Designing a minibinder for the Holliday junction ATP-dependent DNA helicase RuvB

Target sequence: MEQIDALGLDELDRAFLRTLVNVYDGGPAGIEAIAATLGEERDTLEDVVEPYLLQIGFVRRTKRGREVTKQACEHLGLKYPKKMDPALREHKSDAEQPELFEQDNQ

Starting binder: SSAEIIREIEELFAEIERRAPENKKIQEILEMIEEAVNKAVRKGSEKMLEYFRRRLRRILNYVKQ

The two are predicted to dock like this:
């Protein structure tokens, strides 16, 4: 374990990432929606969890919220949602922005 | 207790910097954590400080290899 795995993630870090993947299909999700889902304080997520996950490349911010990265899914053994990975997207409608309607509203 | 956790955090920073001074990724992580710790100190949040202490301990274990 020489990189991200050796740095380890706390239970809250993992819950944040799993929530993004399992509840919000990878994101985007607003910080308030994630906090409500976890039953955790927004400030804890914004000040402790999110900055670390952004720094190690497990989460990214977009103007619509937070999204999980492929690196995070690989680390946790979660399947990276097809809508987030252009290499996994099928050709049925490659330009018509299916990901936009998958924006989480909670 | 917050003062004790802060002291431990400072010791962890120093130890990690001594062991991995040229590891760019670790240095970037340390800079982010330092800023976040300062905010947690201003808020008086012992829980946040405990999270950072634990995270720094894991980083130290990584650089000790």
């Amino acid at each position: 374990m020489e990189q991200i795995d050796a740095l380890g993630l706390d239970e809250l870090d993992r819950a944040f990432l799993r929530t993004l993947v399992n509840v919000y299909d990878g994101g985007p999700a607003g910080i308030e929606a994630i906090a409500a889902t976890l039953g955790e304080e927004r400030d804890t997520l914004e000040d402790v969890v999110e900055p670390y996950l952004l720094q190690i490349g497990f989460v990214r911010r977009t103007k619509r919220g937070r999204e999980v990265t492929k690196q995070a899914c690989e680390h946790l053994g979660l399947k990276y949602p097809k809508k987030m990975d252009p290499a996994l997207r099928e050709h049925k409608s490659d330009a018509e922005q299916p990901e936009l309607f998958e924006q989480d509203n909670q | 207790s917050s003062a004790e956790i802060i002291r431990e955090i400072e010791e962890l920073f120093a130890e990690i910097e001594r062991r991995a001074p040229e590891n760019k990724k670790i240095q970037e992580i340390l800079e982010m954590i330092e800023e976040a710790v300062n905010k947690a100190v201003r808020k008086g949040s012992e829980k946040m400080l405990e999270y950072f202490r634990r995270r720094l301990r894991r980083i130290l274990n990584y650089v000790k290899q």

Every structure and binding outcome here is a prediction from a modeled interface, not a measurement.

1. Q: With the starting binder as parent, what do I29→A, Y51→E and Y62→E do? A: They are predicted to weaken binding. The variant has no reliable pose, so any explanation is inference. The parent's I29 rests on target Y52 and I56, Y51 on D10, L12 and V48, and Y62 on E2 and L7. The replacements remove hydrophobic bulk and bring negative charge toward acidic residues.

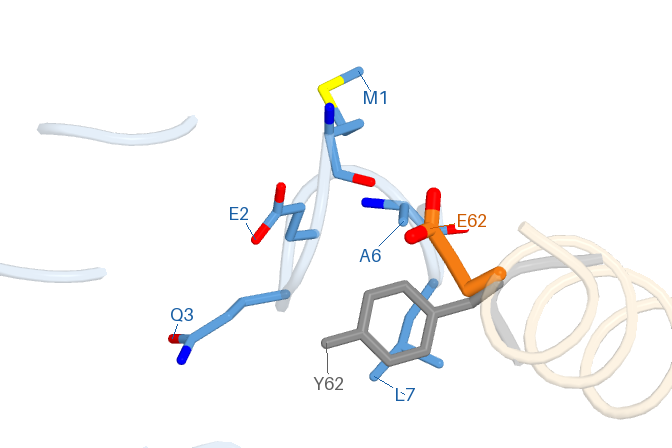
Y62→E overlaid on the parent's pose near target E2, A6 and L7, with the old side chain gray, the new one orange and target residues blue. In every panel, a dashed line is a polar contact in that particular model; some don't hold up in repeat predictions, and the text doesn't count them.

2. Q: How does a variant with E22→G, I29→A and M32→L compare? A: Predicted binding weakens, and its position is uncertain. Binder E22 lies in a loop without steady target contact, while M32 covers target P51, Y52 and Q55. Alanine and leucine may fill the patch beneath positions 29 and 32 less well.

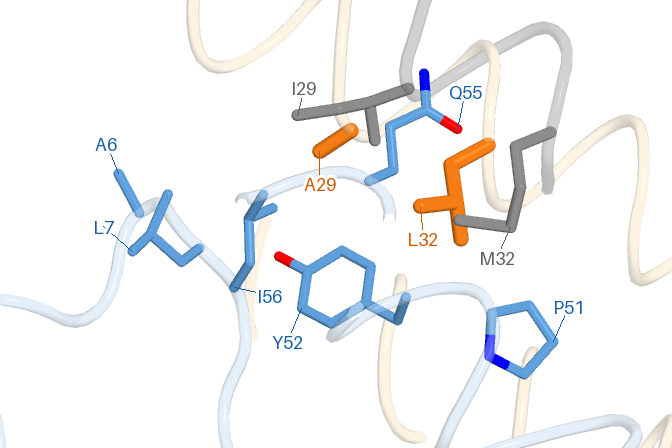
M32→L and I29→A beside target P51, Y52, Q55 and I56.

3. Q: What follows from K25→M and M32→F in binder helix 2? A: The pair is predicted to weaken binding, with no dependable pose. The parent's K25 only grazes target I4. At position 32, a rigid ring may fit against the target helix less well than flexible methionine.

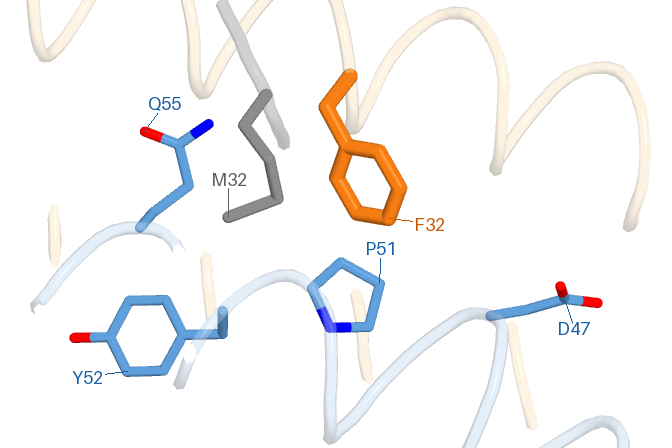
M32→F near target P51, Y52 and Q55.

4. Q: What about E28→D, K39→Q and R58→K? A: Weaker binding is predicted, and the model cannot place the variant securely. Binder E28 only brushes target Q55, but K39 forms a salt bridge with target D47 that neutral glutamine cannot keep. Lysine at 58 retains the charge facing target D10, with fewer hydrogen-bonding options than arginine.

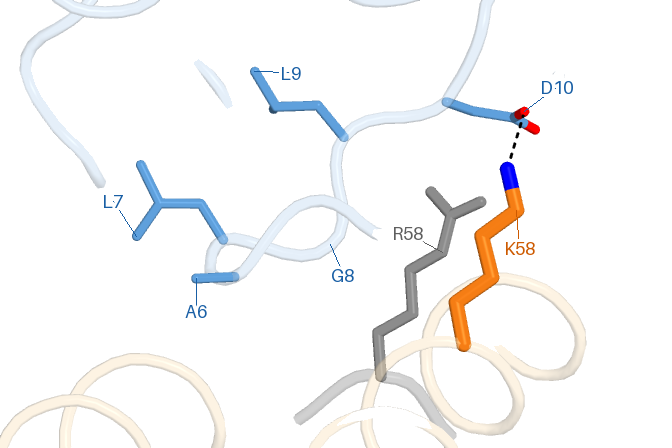
R58→K beside target L7, G8, L9 and D10.

5. Q: How do Y51→T, F52→M and Y62→R in binder helix 3 fare? A: They are predicted to weaken binding, leaving the pose unresolved. The parent's Y51 and F52 both lean on target V48, and Y62 on L7. Removing all these rings may leave too little nonpolar surface there.

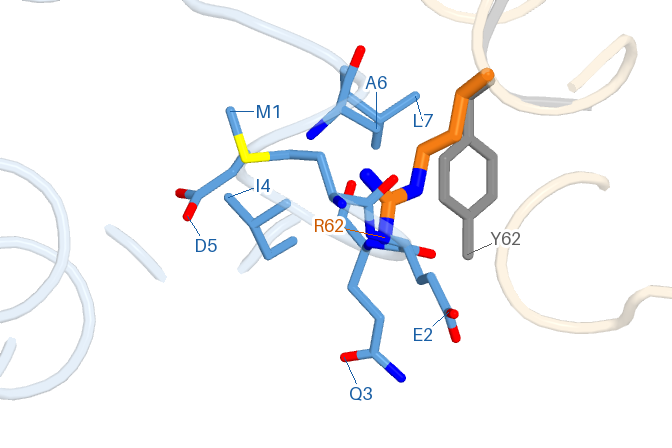
Y62→R overlaid on the parent's pose near target E2, A6 and L7.

6. Q: What is the effect of E28→D with M48→K? A: They are predicted to strengthen binding, and this variant becomes the parent. Binder K48 keeps methionine's packing on target D43, D47 and V48 and adds salt bridges to both aspartates. Binder D28 still just brushes Q55, and R58 gains packing on target D10. Lysine's long stem and positive tip plausibly help, though its effect is not isolated.

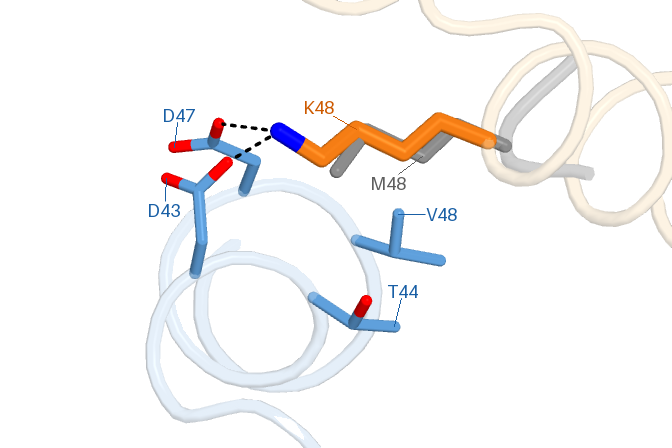
M48→K among target D43, T44, D47 and V48.

7. Q: What happens with I26→L, I29→K and M32→H? A: Predicted binding weakens sharply, and no trustworthy pose emerges. Binder I26 has no steady target contact. The other replacements put charged or polar groups where the parent covers target P51, Y52 and I56, which probably suits these hydrophobic side chains poorly.

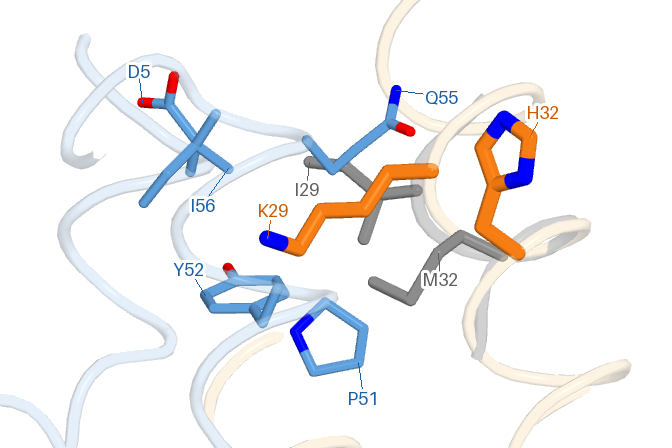
I29→K and M32→H overlaid on the parent's pose near target P51, Y52, Q55 and I56.

8. Q: How does K48→V with I59→Y compare? A: It is predicted to weaken binding greatly, with no settled pose. Short, neutral valine cannot reproduce lysine's salt bridges to target D43 and D47. Binder I59 lightly touches target G8 and Y52, where tyrosine might crowd the interface. Either could be responsible.

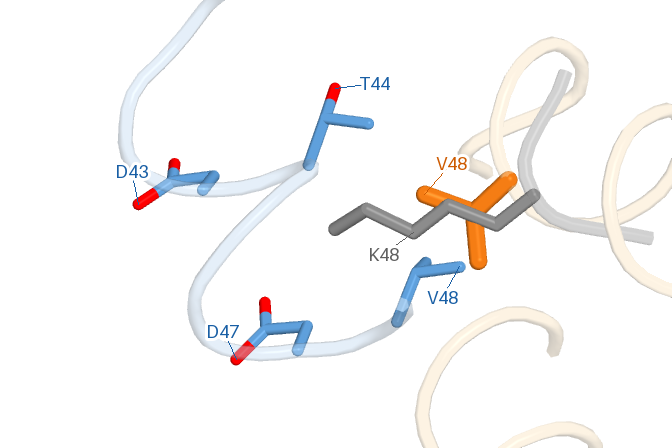
K48→V near target D43, D47 and V48.

9. Q: What does A36→Q do alone? A: It is predicted to weaken binding. Where alanine grazes target D47, glutamine hydrogen-bonds to its backbone, and binder R58 gains a backbone hydrogen bond to target L9. However, binder K39 stops packing on D47. The new bonds may not repay that loss and the cost of burying a polar group.

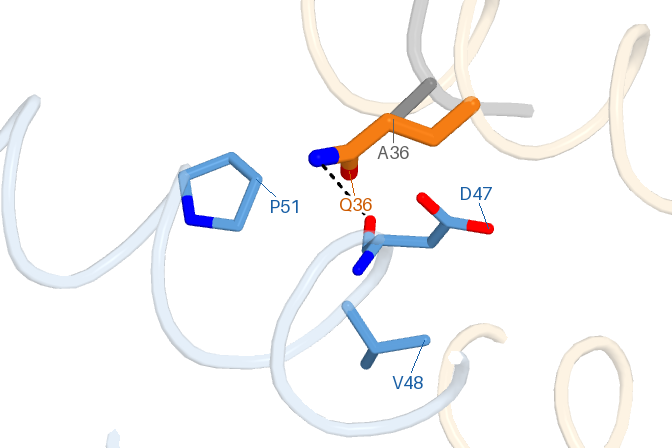
A36→Q beside target D47, V48 and P51.

10. Q: And Y51→L alone? A: This replacement is predicted to strengthen binding and is carried forward. In the current parent, tyrosine touches target L12, T44 and V48, whereas leucine keeps only V48. Contacts alone do not explain the gain; a compact hydrophobic side chain may simply sit more comfortably here.

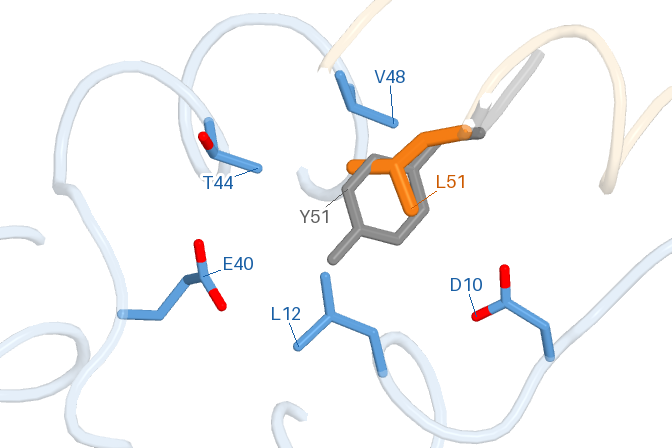
Y51→L near target L12, T44 and V48.

11. Q: What comes of D28→M, K48→M and R58→I? A: Predicted binding is essentially unchanged, so the parent stays. Binder M28 still skims target Q55, M48 keeps its packing without the salt bridges, and I58 touches target G8 and D10 but no longer L9. Binder M32 loses target Q55, and R55 its backbone hydrogen bond to G8. The contacts do not show what offsets these losses.

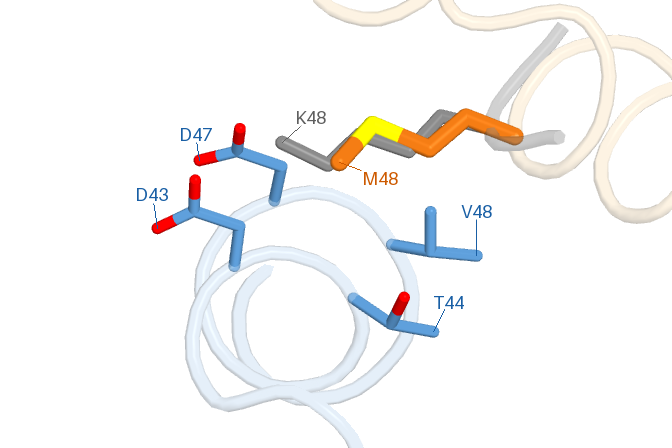
K48→M beside target D43, D47 and V48.

12. Q: How do I29→N, K43→Q and Y62→R fare? A: They are predicted to weaken binding substantially. Binder N29 leaves target Y52 and I56 for Q55, Q43 loses the salt bridges to target D43 and D47, and R62 grazes L7 instead of packing on A6. Binder R55 also loses its bond to G8. Lost hydrophobic cover and lost charge pairing may both contribute.

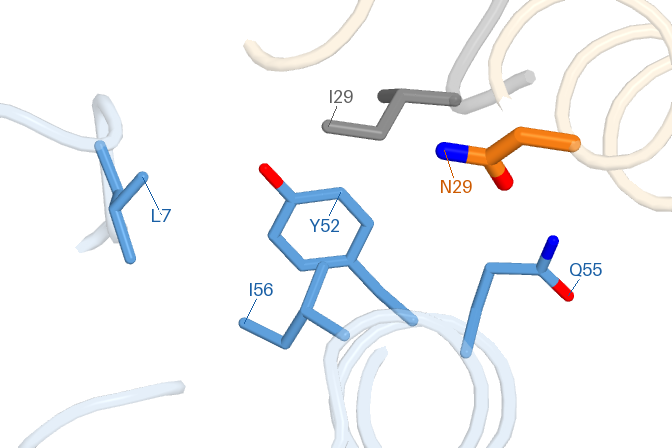
I29→N near target Y52, Q55 and I56.

13. Q: What do N23→D and M32→F do? A: The prediction is weaker binding. Binder loop position 23 has no steady target contact before or after. F32 touches target P51, Y52 and Q55 just as methionine does, while binder Y62 loses target A6. The ring may subtly shift the binder, but the contacts explain little.

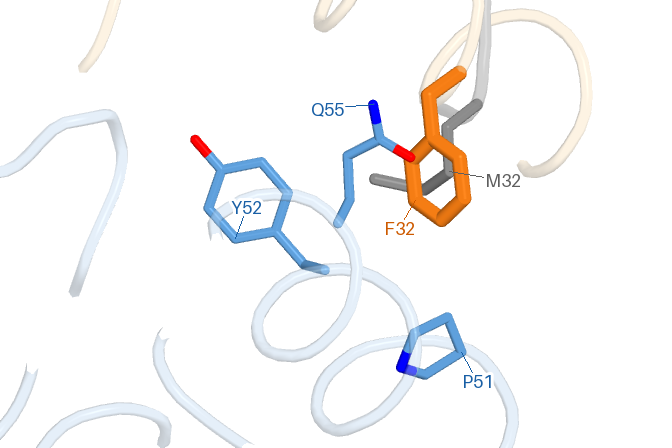
M32→F against target P51, Y52 and Q55.

14. Q: What if M32→F comes with I33→T? A: This is predicted to weaken binding. Binder F32 keeps target P51 and Q55 but loses Y52, and neither residue at 33 steadily touches the target. Binder R55 loses its bond to G8 and Y62 its packing on A6, suggesting an altered fit beyond the replaced positions.

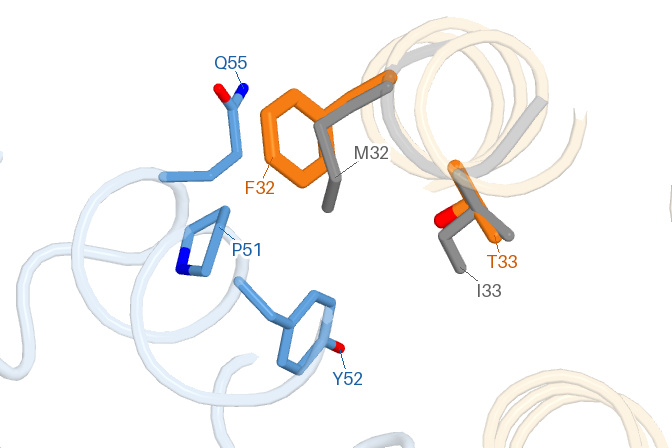
M32→F and I33→T near target P51, Y52 and Q55, with the parent overlaid on the variant's pose.

15. Q: What is the result of A36→F with K48→M? A: Predicted binding strengthens, making this the new parent. Binder F36 packs on target D47 and P51, where alanine only brushes D47. M48 gives up the salt bridges but retains the packing. The ring plausibly fills spare room with nonpolar surface, as glutamine could not, though the pair is only assessed together.

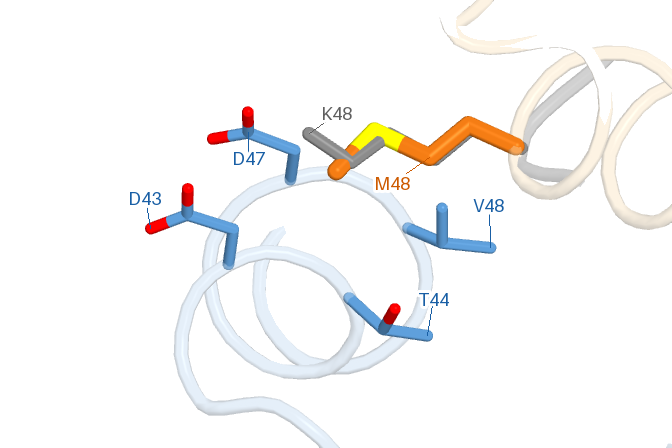
K48→M among target D43, T44, D47 and V48.

16. Q: How do N23→D and M32→F behave on this parent? A: They are predicted to weaken binding markedly. Binder D23 makes no steady target contact. F32 loses target Y52, which binder I33 now touches. With F36 one helical turn away, the rings may compete for space over target P51.

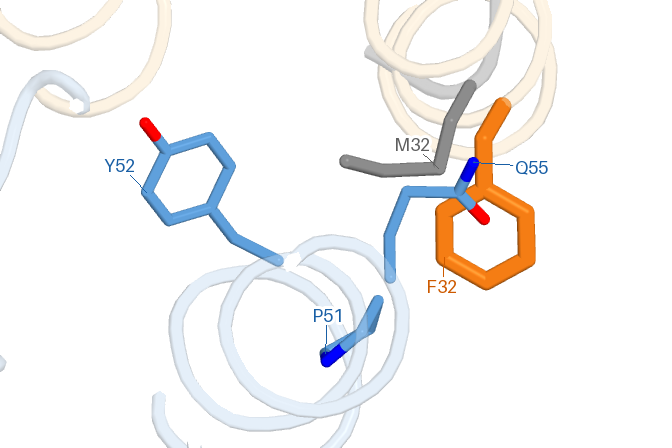
M32→F beside target P51, Y52 and Q55.

17. Q: What about M32→F, M48→K and N61→A? A: Much weaker binding is predicted. Binder K48 regains the salt bridges to target D43 and D47, and position 61 remains without steady contact. F32 again loses target Y52, while binder I33 picks it up and Y62 reaches target I4. Phenylalanine at 32 is the likeliest cause, since every variant carrying it falls behind its parent.

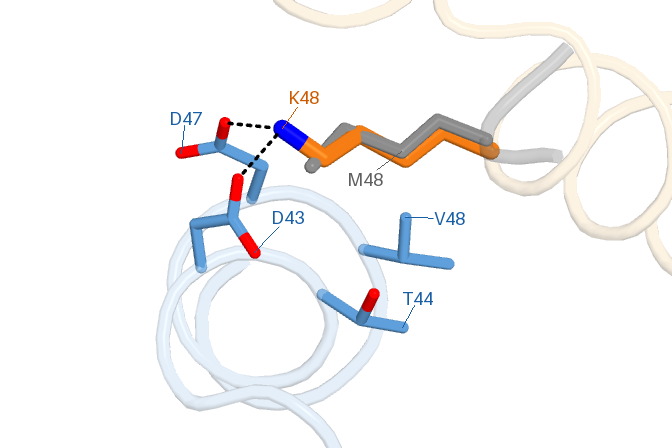
M48→K near target D43, D47 and V48.

18. Q: What do M48→K, R58→I and Y62→V do? A: Together they are predicted to strengthen binding, and all are kept. Binder K48 forms salt bridges to target D43 and D47 as binder K43 loses its own. I58 keeps the packing on target G8 and D10 without arginine's backbone hydrogen bond to L9, and V62 keeps L7 but not A6. Compact nonpolar side chains may suit this end of the interface, but no single replacement can be credited.

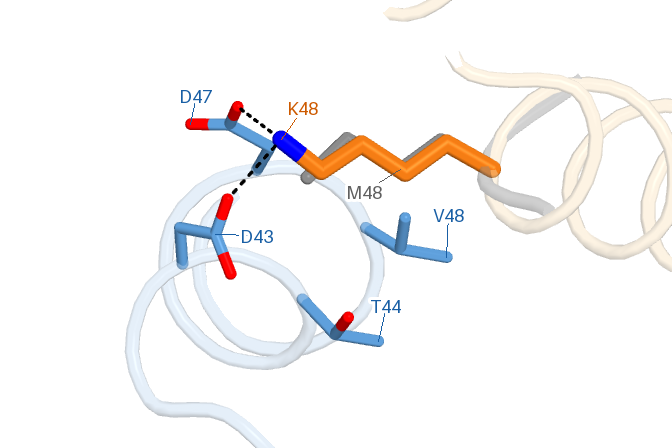
M48→K against target D43, T44, D47 and V48.

Variant 18 is the best design overall, with a confident modeled interface and far stronger predicted binding than the start. It carries E28→D, A36→F, M48→K, Y51→L, R58→I and Y62→V.

Final binder: SSAEIIREIEELFAEIERRAPENKKIQDILEMIEEFVNKAVRKGSEKKLELFRRRLRIILNVVKQ

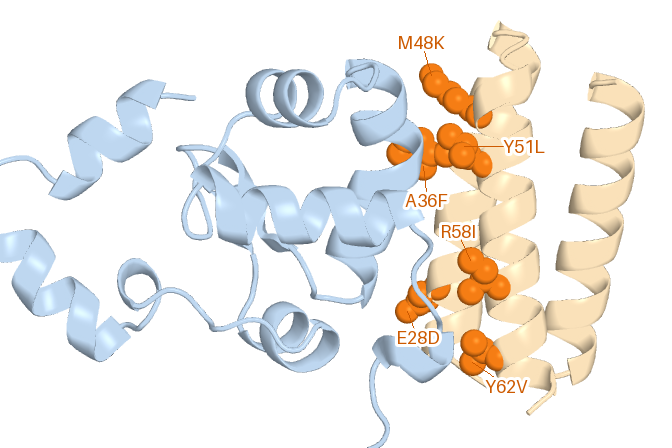
The whole final complex, with the target pale blue, the binder pale orange and side chains that differ from the start as orange spheres.

For this target, the predictions favor a hydrophobic center bordered by positive charge. On binder helix 2, I29 and flexible M32 cover target P51, Y52, Q55 and I56, and aromatic F36 packs on D47 and P51. On helix 3, L51 and F52 meet target V48, while compact I58 and V62 rest on target G8, D10 and L7.

Around these, binder K39 pairs with target D47, K47 with E40, R54 with D10, and R55 with D10 and D13. Binder position 48 appears to need a long side chain: both methionine and lysine occur in improved variants, and lysine also pairs with target D43 and D47.

The predictions disfavor glutamine at binder position 36. Less certainly, because these came with other replacements, they disfavor small or polar residues at 29, substitutes for M32 (especially phenylalanine), valine at 48, polar or acidic residues at 51, tyrosine at 59 and charged residues at 62. Extra contacts alone do not guarantee a better predicted fit.